Designing a minibinder against a Streptomyces NYN domain protein

A leucine on a helix of the target, an NYN domain-containing protein from Streptomyces, lay at the centre of the binding site. Nonpolar side chains surrounded it, with charged ones toward the rim. The binder was a helical protein of 73 residues. All structures were predicted, and every verdict on binding came from assessing their interfaces by computation, without measurement.

Target sequence: MSMYFDIGDETLWNPSNGAGRLFLRQVEVFEAELELASGIGQGRHWGDPDTLEVDPALYAEFVRGLVAWHCRAGHSVILALSEGFVATALALARRAGIEVEMPGPESGPESGHACVGVRRDVQVPGNPRTTSAAVVTALDTRAREMDRWMAR

Starting binder: GSSSDDSDDDLIDELLEKMAKLIAKNDEDALEDFLDEVADDEELAEPFEEVMEAFGPAFEEYWQEFLERRRRG

The predicted pose of the binder on its target:
Amino acid sequence: MSMYFDIGDETLWNPSNGAGRLFLRQVEVFEAELELASGIGQGRHWGDPDTLEVDPALYAEFVRGLVAWHCRAGHSVILALSEGFVATALALARRAGIEVEMPGPESGPESGHACVGVRRDVQVPGNPRTTSAAVVTALDTRAREMDRWMAR
Amino acid sequence: GSSSDDSDDDLIDELLEKMAKLIAKNDEDALEDFLDEVADDEELAEPFEEVMEAFGPAFEEYWQEFLERRRRG
Repeated sequence: MSMYFDIGDETLWNPSNGAGRLFLRQVEVFEAELELASGIGQGRHWGDPDTLEVDPALYAEFVRGLVAWHCRAGHSVILALSEGFVATALALARRAGIEVEMPGPESGPESGHACVGVRRDVQVPGNPRTTSAAVVTALDTRAREMDRWMAR
Repeated sequence: GSSSDDSDDDLIDELLEKMAKLIAKNDEDALEDFLDEVADDEELAEPFEEVMEAFGPAFEEYWQEFLERRRRG
């Protein structure tokens, strides 16, 4: 048996029930931790419990929050263990036509702690020296890989 | 059902939820404690392989390094 992640008449992802269920479990955990609704699972529109509708406005906000959270994660174990999930969520968003602005390496105000104050070590919780640059690149690469493997 | 697959599904769910919560909370110490428990429990090895597949190949590399660090101290 399999699940369908749809937007309108288009199926974005058709995983096995196992893969889809594990993905949704992770979505549910992050919805609670980020205090954001994902917009997935509004199946009332279709009436089939194995067919999930993706609300693009809500999902866009969820994925943006998820990517920002991932890029702020300060521990190698957290980055390693969350990358696959975040990359899958990002690939799904890209399939939905959602533009997710990736945090800029060294260019954003928050990532710019090193840019302007390069001679000062302003320590923030998390990942002060290994900035979002490498993490953003790895995430983008992984999302492209996941897109190749995600069934339609 | 009550097949062995159903029993594995419940445990896989529990392991994944525990891991995902620790990851989402950014709680590295608690997460490493959890991974130690998994590494010590033979009954968790098979269900944890399913959880590892959900997190992808980056985790597999980390897991092998984790096990090596654990053995060496």

At the start, binder Met19, Ile23, Leu31, Phe55 and Phe59 gathered around that leucine, target Leu81. The binder's first helix also ran past target Arg25, Val29 and Glu33. Each round mutated the best binder so far, called the parent, and compared the variant with it.

Round 1. Binder Leu16 was changed to Phe and Asn26 to Gly. Leu16, in the first helix, had rested against target Leu22, Arg25 and Gln26, while the loop residue Asn26 had grazed target Ala73, Gly74, His75 and Ile78. The variant looked like a worse binder than the parent in the prediction and was discarded. It could not be placed reliably on the target, and this round alone could not separate the bulkier ring from the more flexible loop.

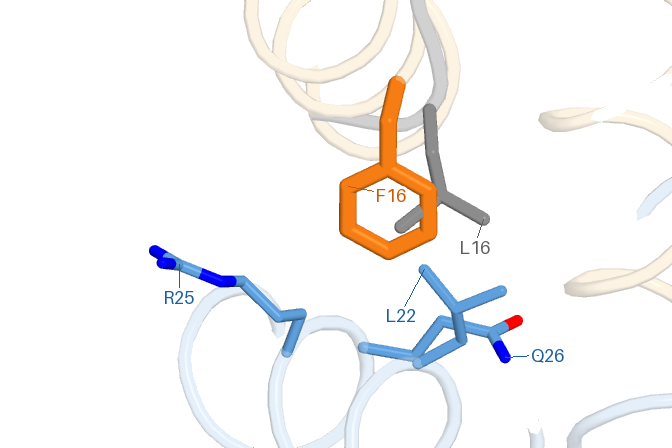
Leu16 to Phe beside target Leu22, Arg25 and Gln26, with the old side chain gray, the new one orange and target residues blue. Dashes in these pictures mark polar contacts in a single prediction; the text counts only contacts that most of the models share.

Round 2. Binder Lys21, which lay against target Val29 from the first helix, was mutated to Met. Predicted binding deteriorated, and the parent stayed. No dependable pose emerged to explain why. Lysine can lay its hydrocarbon stem on a valine while keeping its charge in water, a combination that methionine may have failed to replace.

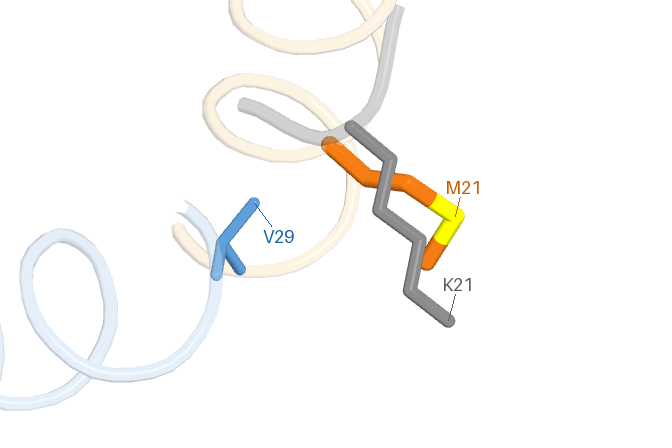
Lys21 to Met beside target Val29.

Round 3. The mutation was Phe55 to Ser, in the binder's third helix, where the ring had touched target Gln26 and Leu81. Computed affinity turned out lower, and the mutation was dropped. The variant's position on the target was uncertain, but a small polar serine would probably have left part of Leu81 uncovered.

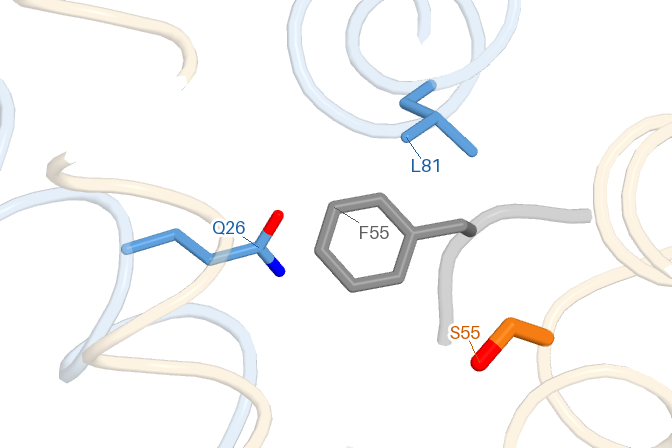
Phe55 to Ser near target Gln26 and Leu81, with the variant laid onto the parent's pose.

Round 4. Binder Asn26 to Gly was tested alone, at the loop position that brushed target Ala73, Gly74, His75 and Ile78. The modelled variant looked like neither a better nor a worse binder, so Asn26 remained. Glycine kept just a faint contact with Ile78. The asparagine apparently contributed little in this parent, which made Phe16 the likelier cause of the loss in round 1.

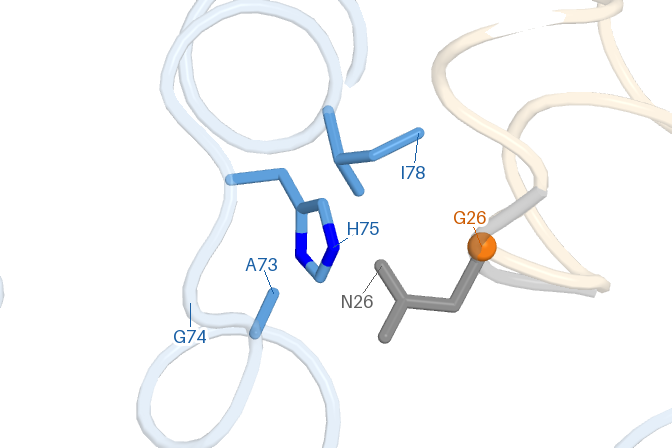
Asn26 to Gly near target Ala73, Gly74, His75 and Ile78.

Round 5. Binder Tyr62, in the fourth helix, had covered target Val77 and Ala80 and was changed to Gln. Binding was predicted to deteriorate, and the parent was kept. The pose was unreliable, though glutamine plausibly lacked the broad face that tyrosine offered these small nonpolar residues.

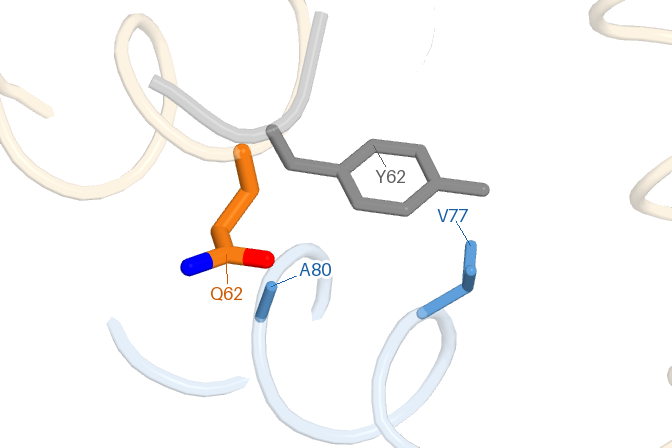
Tyr62 to Gln beside target Val77 and Ala80.

Round 6. Binder Asp9 to Glu was combined with Tyr62 to Arg. Asp9, in the first helix, had only skimmed target Arg21, whereas Tyr62 lay on target Val77 and Ala80. Predicted affinity came out lower, and neither mutation was retained. No trustworthy pose was found. Losing the ring again was a reasonable suspect, although the effect of Glu9 was not isolated.

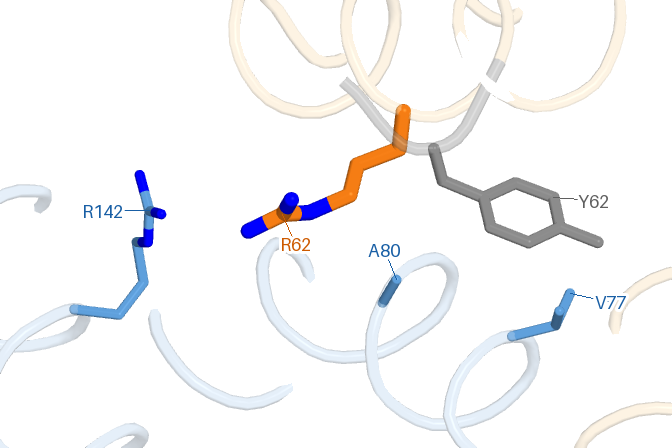
Tyr62 to Arg near target Val77, Ala80 and Arg142.

Round 7. Binder Leu31 to Tyr was paired with Ala54 to Phe. Leu31, in the second helix, had contacted target Val77 and Leu81, and Ala54, in the third, had met target Leu22. The variant looked like a far worse binder in the model and was rejected. It had no convincing placement. Either new ring, or both, may have crowded a space that suited a smaller side chain.

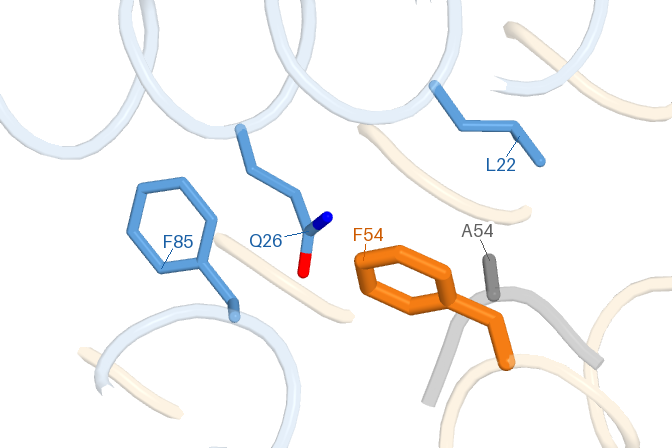
Ala54 to Phe near target Leu22, Gln26 and Phe85.

Round 8. The binder mutations were Ile23 to Met and Ala58 to Met. Ile23, in the first helix, had pressed on target Trp69 and Leu81, while Ala58, in the fourth, had scarcely reached target Ala80 and Glu83. Computed binding deteriorated, leaving the parent in place. The pose was again uncertain. One or both of the longer side chains may have held the surfaces apart.

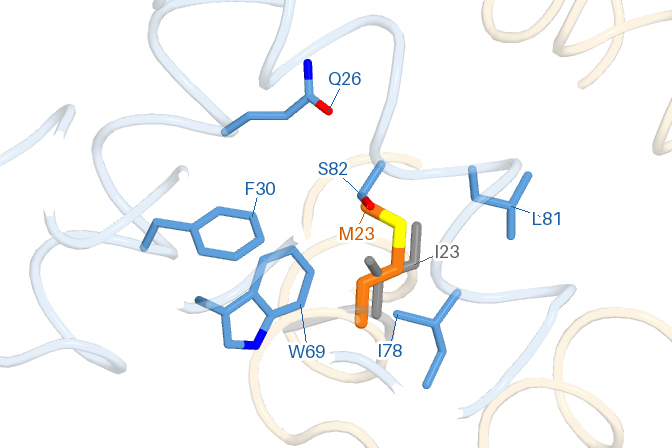
Ile23 to Met among target residues including Trp69, Ile78, Leu81 and Ser82.

Round 9. Binder Ala20, which touched target Val29 from the first helix, was mutated to Leu. Predicted affinity turned out higher, and this variant became the parent. Leucine reached target Arg25 and Gln26 as well as Val29, and binder Asn26 settled against target Ala73. The salt bridge from binder Asp13 to target Arg21 was lost, as were the contacts of binder Leu16 and Phe55 with target Gln26. Filling the space left by alanine probably outweighed those losses.

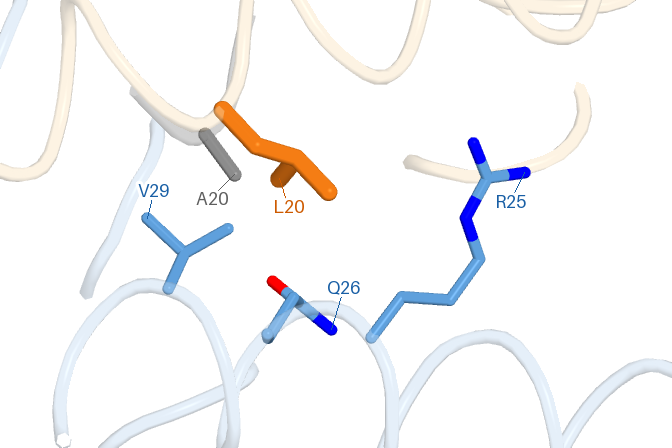
Ala20 to Leu beside target Arg25, Gln26 and Val29.

Round 10. Binder Glu32, in the second helix and without lasting contact with the target, was changed to Leu. The variant was predicted to bind about as well as the parent and was not carried forward. Leucine made no steady contact either, so the added nonpolar surface presumably had nothing on the target to cover.

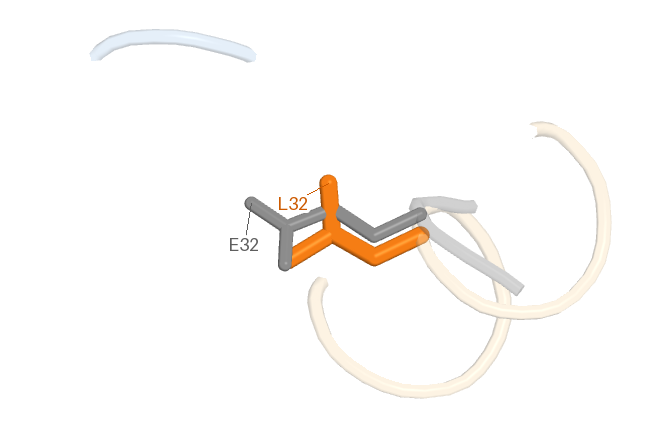
Glu32 to Leu, with no target residue close enough to be drawn.

Round 11. The mutation was Ile23 to Thr, at a binder position that in this parent lay against target Leu81. Modelled binding improved, and Thr23 was adopted. Threonine kept the Leu81 contact, while binder Leu20 lost touch with target Arg25. These contacts did not explain the gain. Threonine is branched like isoleucine but smaller, and a preference for less bulk would also fit the methionine result in round 8.

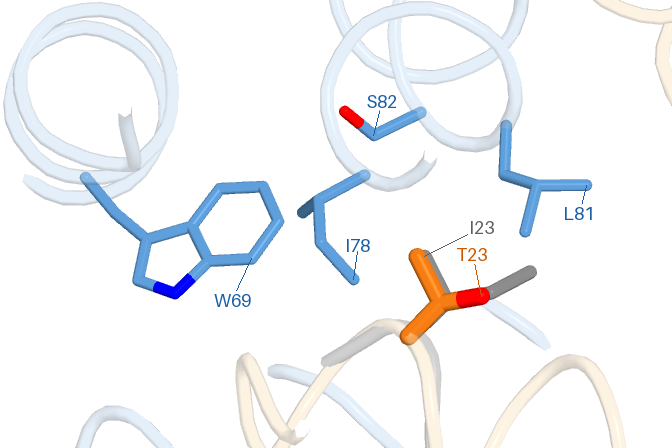
Ile23 to Thr near target Trp69, Ile78, Leu81 and Ser82.

Round 12. Binder Leu31, resting on target Val77 and Leu81, was changed to Ile. Computed affinity turned out higher, and the variant became the parent. Isoleucine touched the same residues. Because it has the same volume as leucine but branches nearer the backbone, the benefit probably came from a better match in shape.

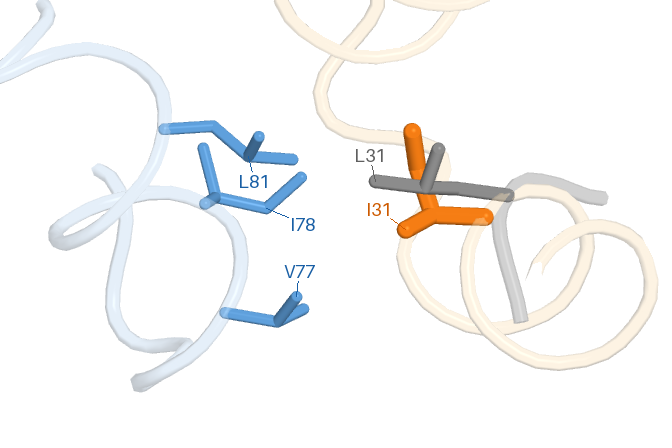
Leu31 to Ile beside target Val77, Ile78 and Leu81.

Round 13. Binder Phe55, whose ring lay on target Leu81, was mutated to Gln. The variant looked like a far worse binder in the prediction, so Phe55 stayed. Glutamine merely grazed target Gln26, Leu81 and Gly84. Binder Glu28 also parted from target Val77, and binder Ala54 from target Leu22. Together with the serine result, this suggested that a large nonpolar side chain here helped seat the wider interface.

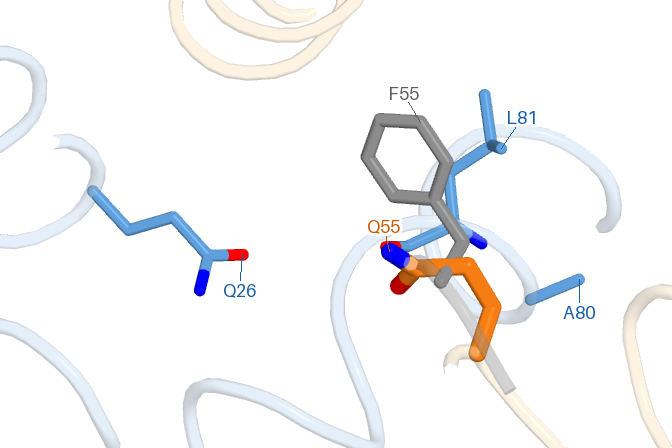
Phe55 to Gln near target Gln26, Ala80 and Leu81.

Round 14. Binder Leu20 to Ile was combined with Ala58 to Ser. In this parent, Leu20 touched target Gln26 and Ala58 touched target Ala80. Binding was predicted to improve, and both mutations were kept. Ile20 contacted target Gln26 and Val29, while Ser58 stayed on Ala80 and formed a hydrogen bond to target Glu83. Binder Thr23 gained a contact with target Ser82, although binder Leu16 drew back from target Leu22 and Arg25, and binder Ala54 from Leu22. The new packing, the hydrogen bond or both could have supplied the gain.

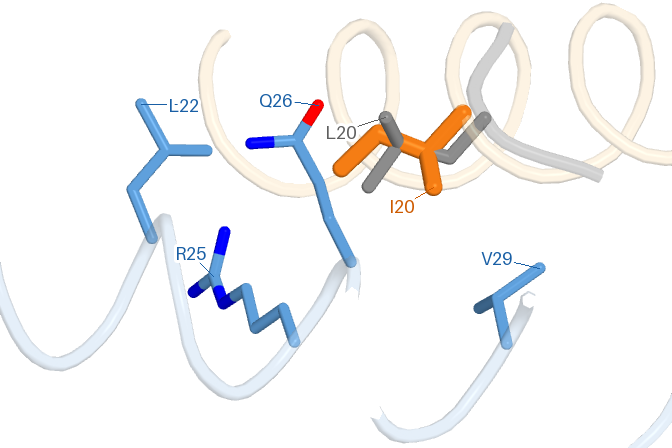
Leu20 to Ile near target Leu22, Arg25, Gln26 and Val29.

Round 15. Binder Leu16, now only lightly touching target Leu22 and Arg25, was changed to Phe on its own. Predicted affinity came out lower, and the parent was retained. The ring did rest against Leu22, so the contacts offered no clear explanation. As round 1 had suggested, its bulk may have fitted this edge of the site poorly.

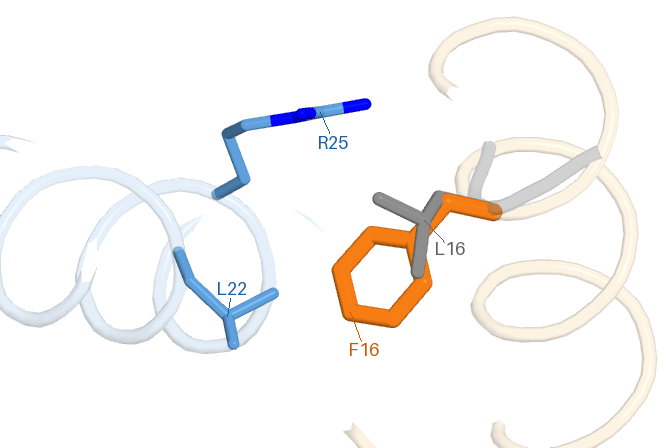
Leu16 to Phe beside target Leu22 and Arg25.

Round 16. Binder Tyr62, which spanned target Ser76, Val77 and Ala80, was mutated to Phe. The modelled variant looked like a worse binder than the parent and was set aside. Phenylalanine held on to Val77 alone. A ring was therefore not sufficient, and the tyrosine hydroxyl may have added reach or helped orient it, although no hydrogen bond to the target was seen.

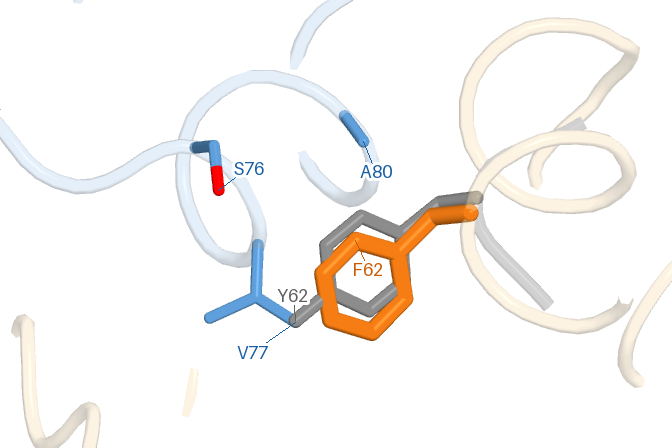
Tyr62 to Phe beside target Ser76, Val77 and Ala80.

Round 17. Gly1, at the binder's loose amino terminus and with no regular target contact, was changed to Ser. Predicted binding persisted essentially unchanged, and Gly1 remained. Serine also stayed clear of the target, which probably explained the lack of effect.

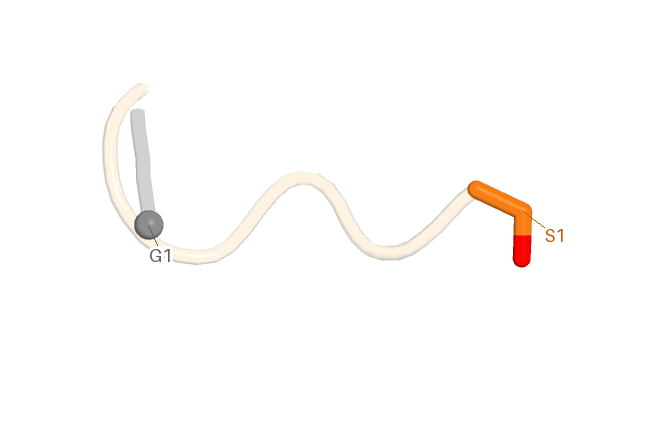
Gly1 to Ser, with the old binder laid onto the new pose and no target residue close enough to be drawn.

Round 18. Binder Glu28 to Gln was paired with Tyr62 to Lys. Glu28, in the second helix, had hydrogen-bonded to target His75 and lain against both it and Val77, while Tyr62 had covered target Ser76, Val77 and Ala80. Computed affinity turned out far lower, and both mutations were rejected. Gln28 touched His75 without the hydrogen bond, and Lys62 reached only Ser76, although binder Leu16 regained target Leu22. The lost bond and the uncovering of Val77 and Ala80 could each have contributed.

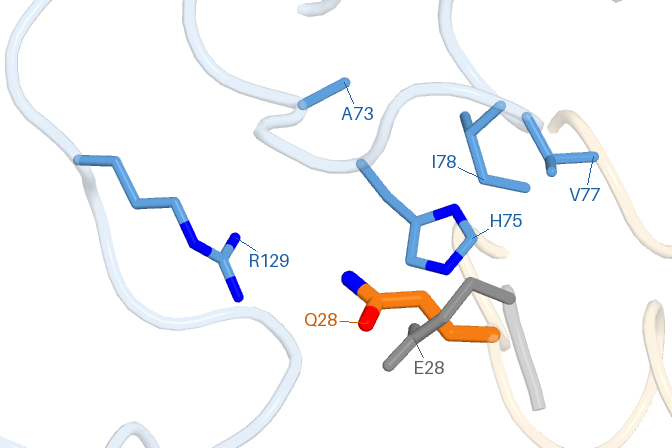
Glu28 to Gln near target Ala73, His75, Val77, Ile78 and Arg129.

The best design overall was the variant from round 14, which differed from the start by Ala20 to Ile, Ile23 to Thr, Leu31 to Ile and Ala58 to Ser. It was predicted to bind far better than the starting design, with a confidently modelled interface.

Final binder: GSSSDDSDDDLIDELLEKMIKLTAKNDEDAIEDFLDEVADDEELAEPFEEVMEAFGPSFEEYWQEFLERRRRG

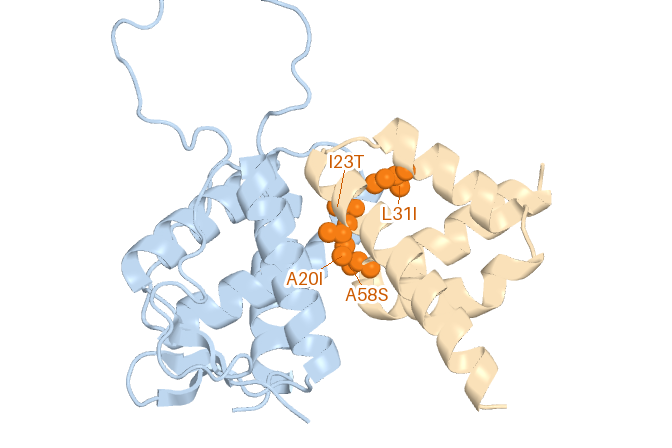
The final complex, with the target pale blue, the binder pale orange and the side chains that differ from the start as orange spheres.

The predictions favored a closely fitted, mostly nonpolar cover over target Val77, Ala80 and Leu81. It was best served by a large nonpolar ring at binder position 55, tyrosine specifically at 62, isoleucine at 31 and a compact threonine at 23, alongside the untested Met19 and Phe59. Target Gln26 and Val29 were suited by a branched aliphatic residue at binder position 20, with Lys21 beside it.

At the rim, the favored design used polar partners. Binder Asp13 and Lys25 formed salt bridges with target Arg25 and Glu33. Binder Glu28, Ser58 and Asn26 hydrogen-bonded to target His75, Glu83 and the backbone of Ala73, respectively, though no round isolated the value of these bonds.

The predictions argued against polar replacements for binder Phe55, any of the tested substitutes for Tyr62, phenylalanine at 16 and methionine at 21. Paired mutations also cautioned, less directly, against added bulk at 23, 31, 54 and 58. Changes away from the interface brought no predicted benefit, and within it the models favored side chains matched in size and shape to the space available.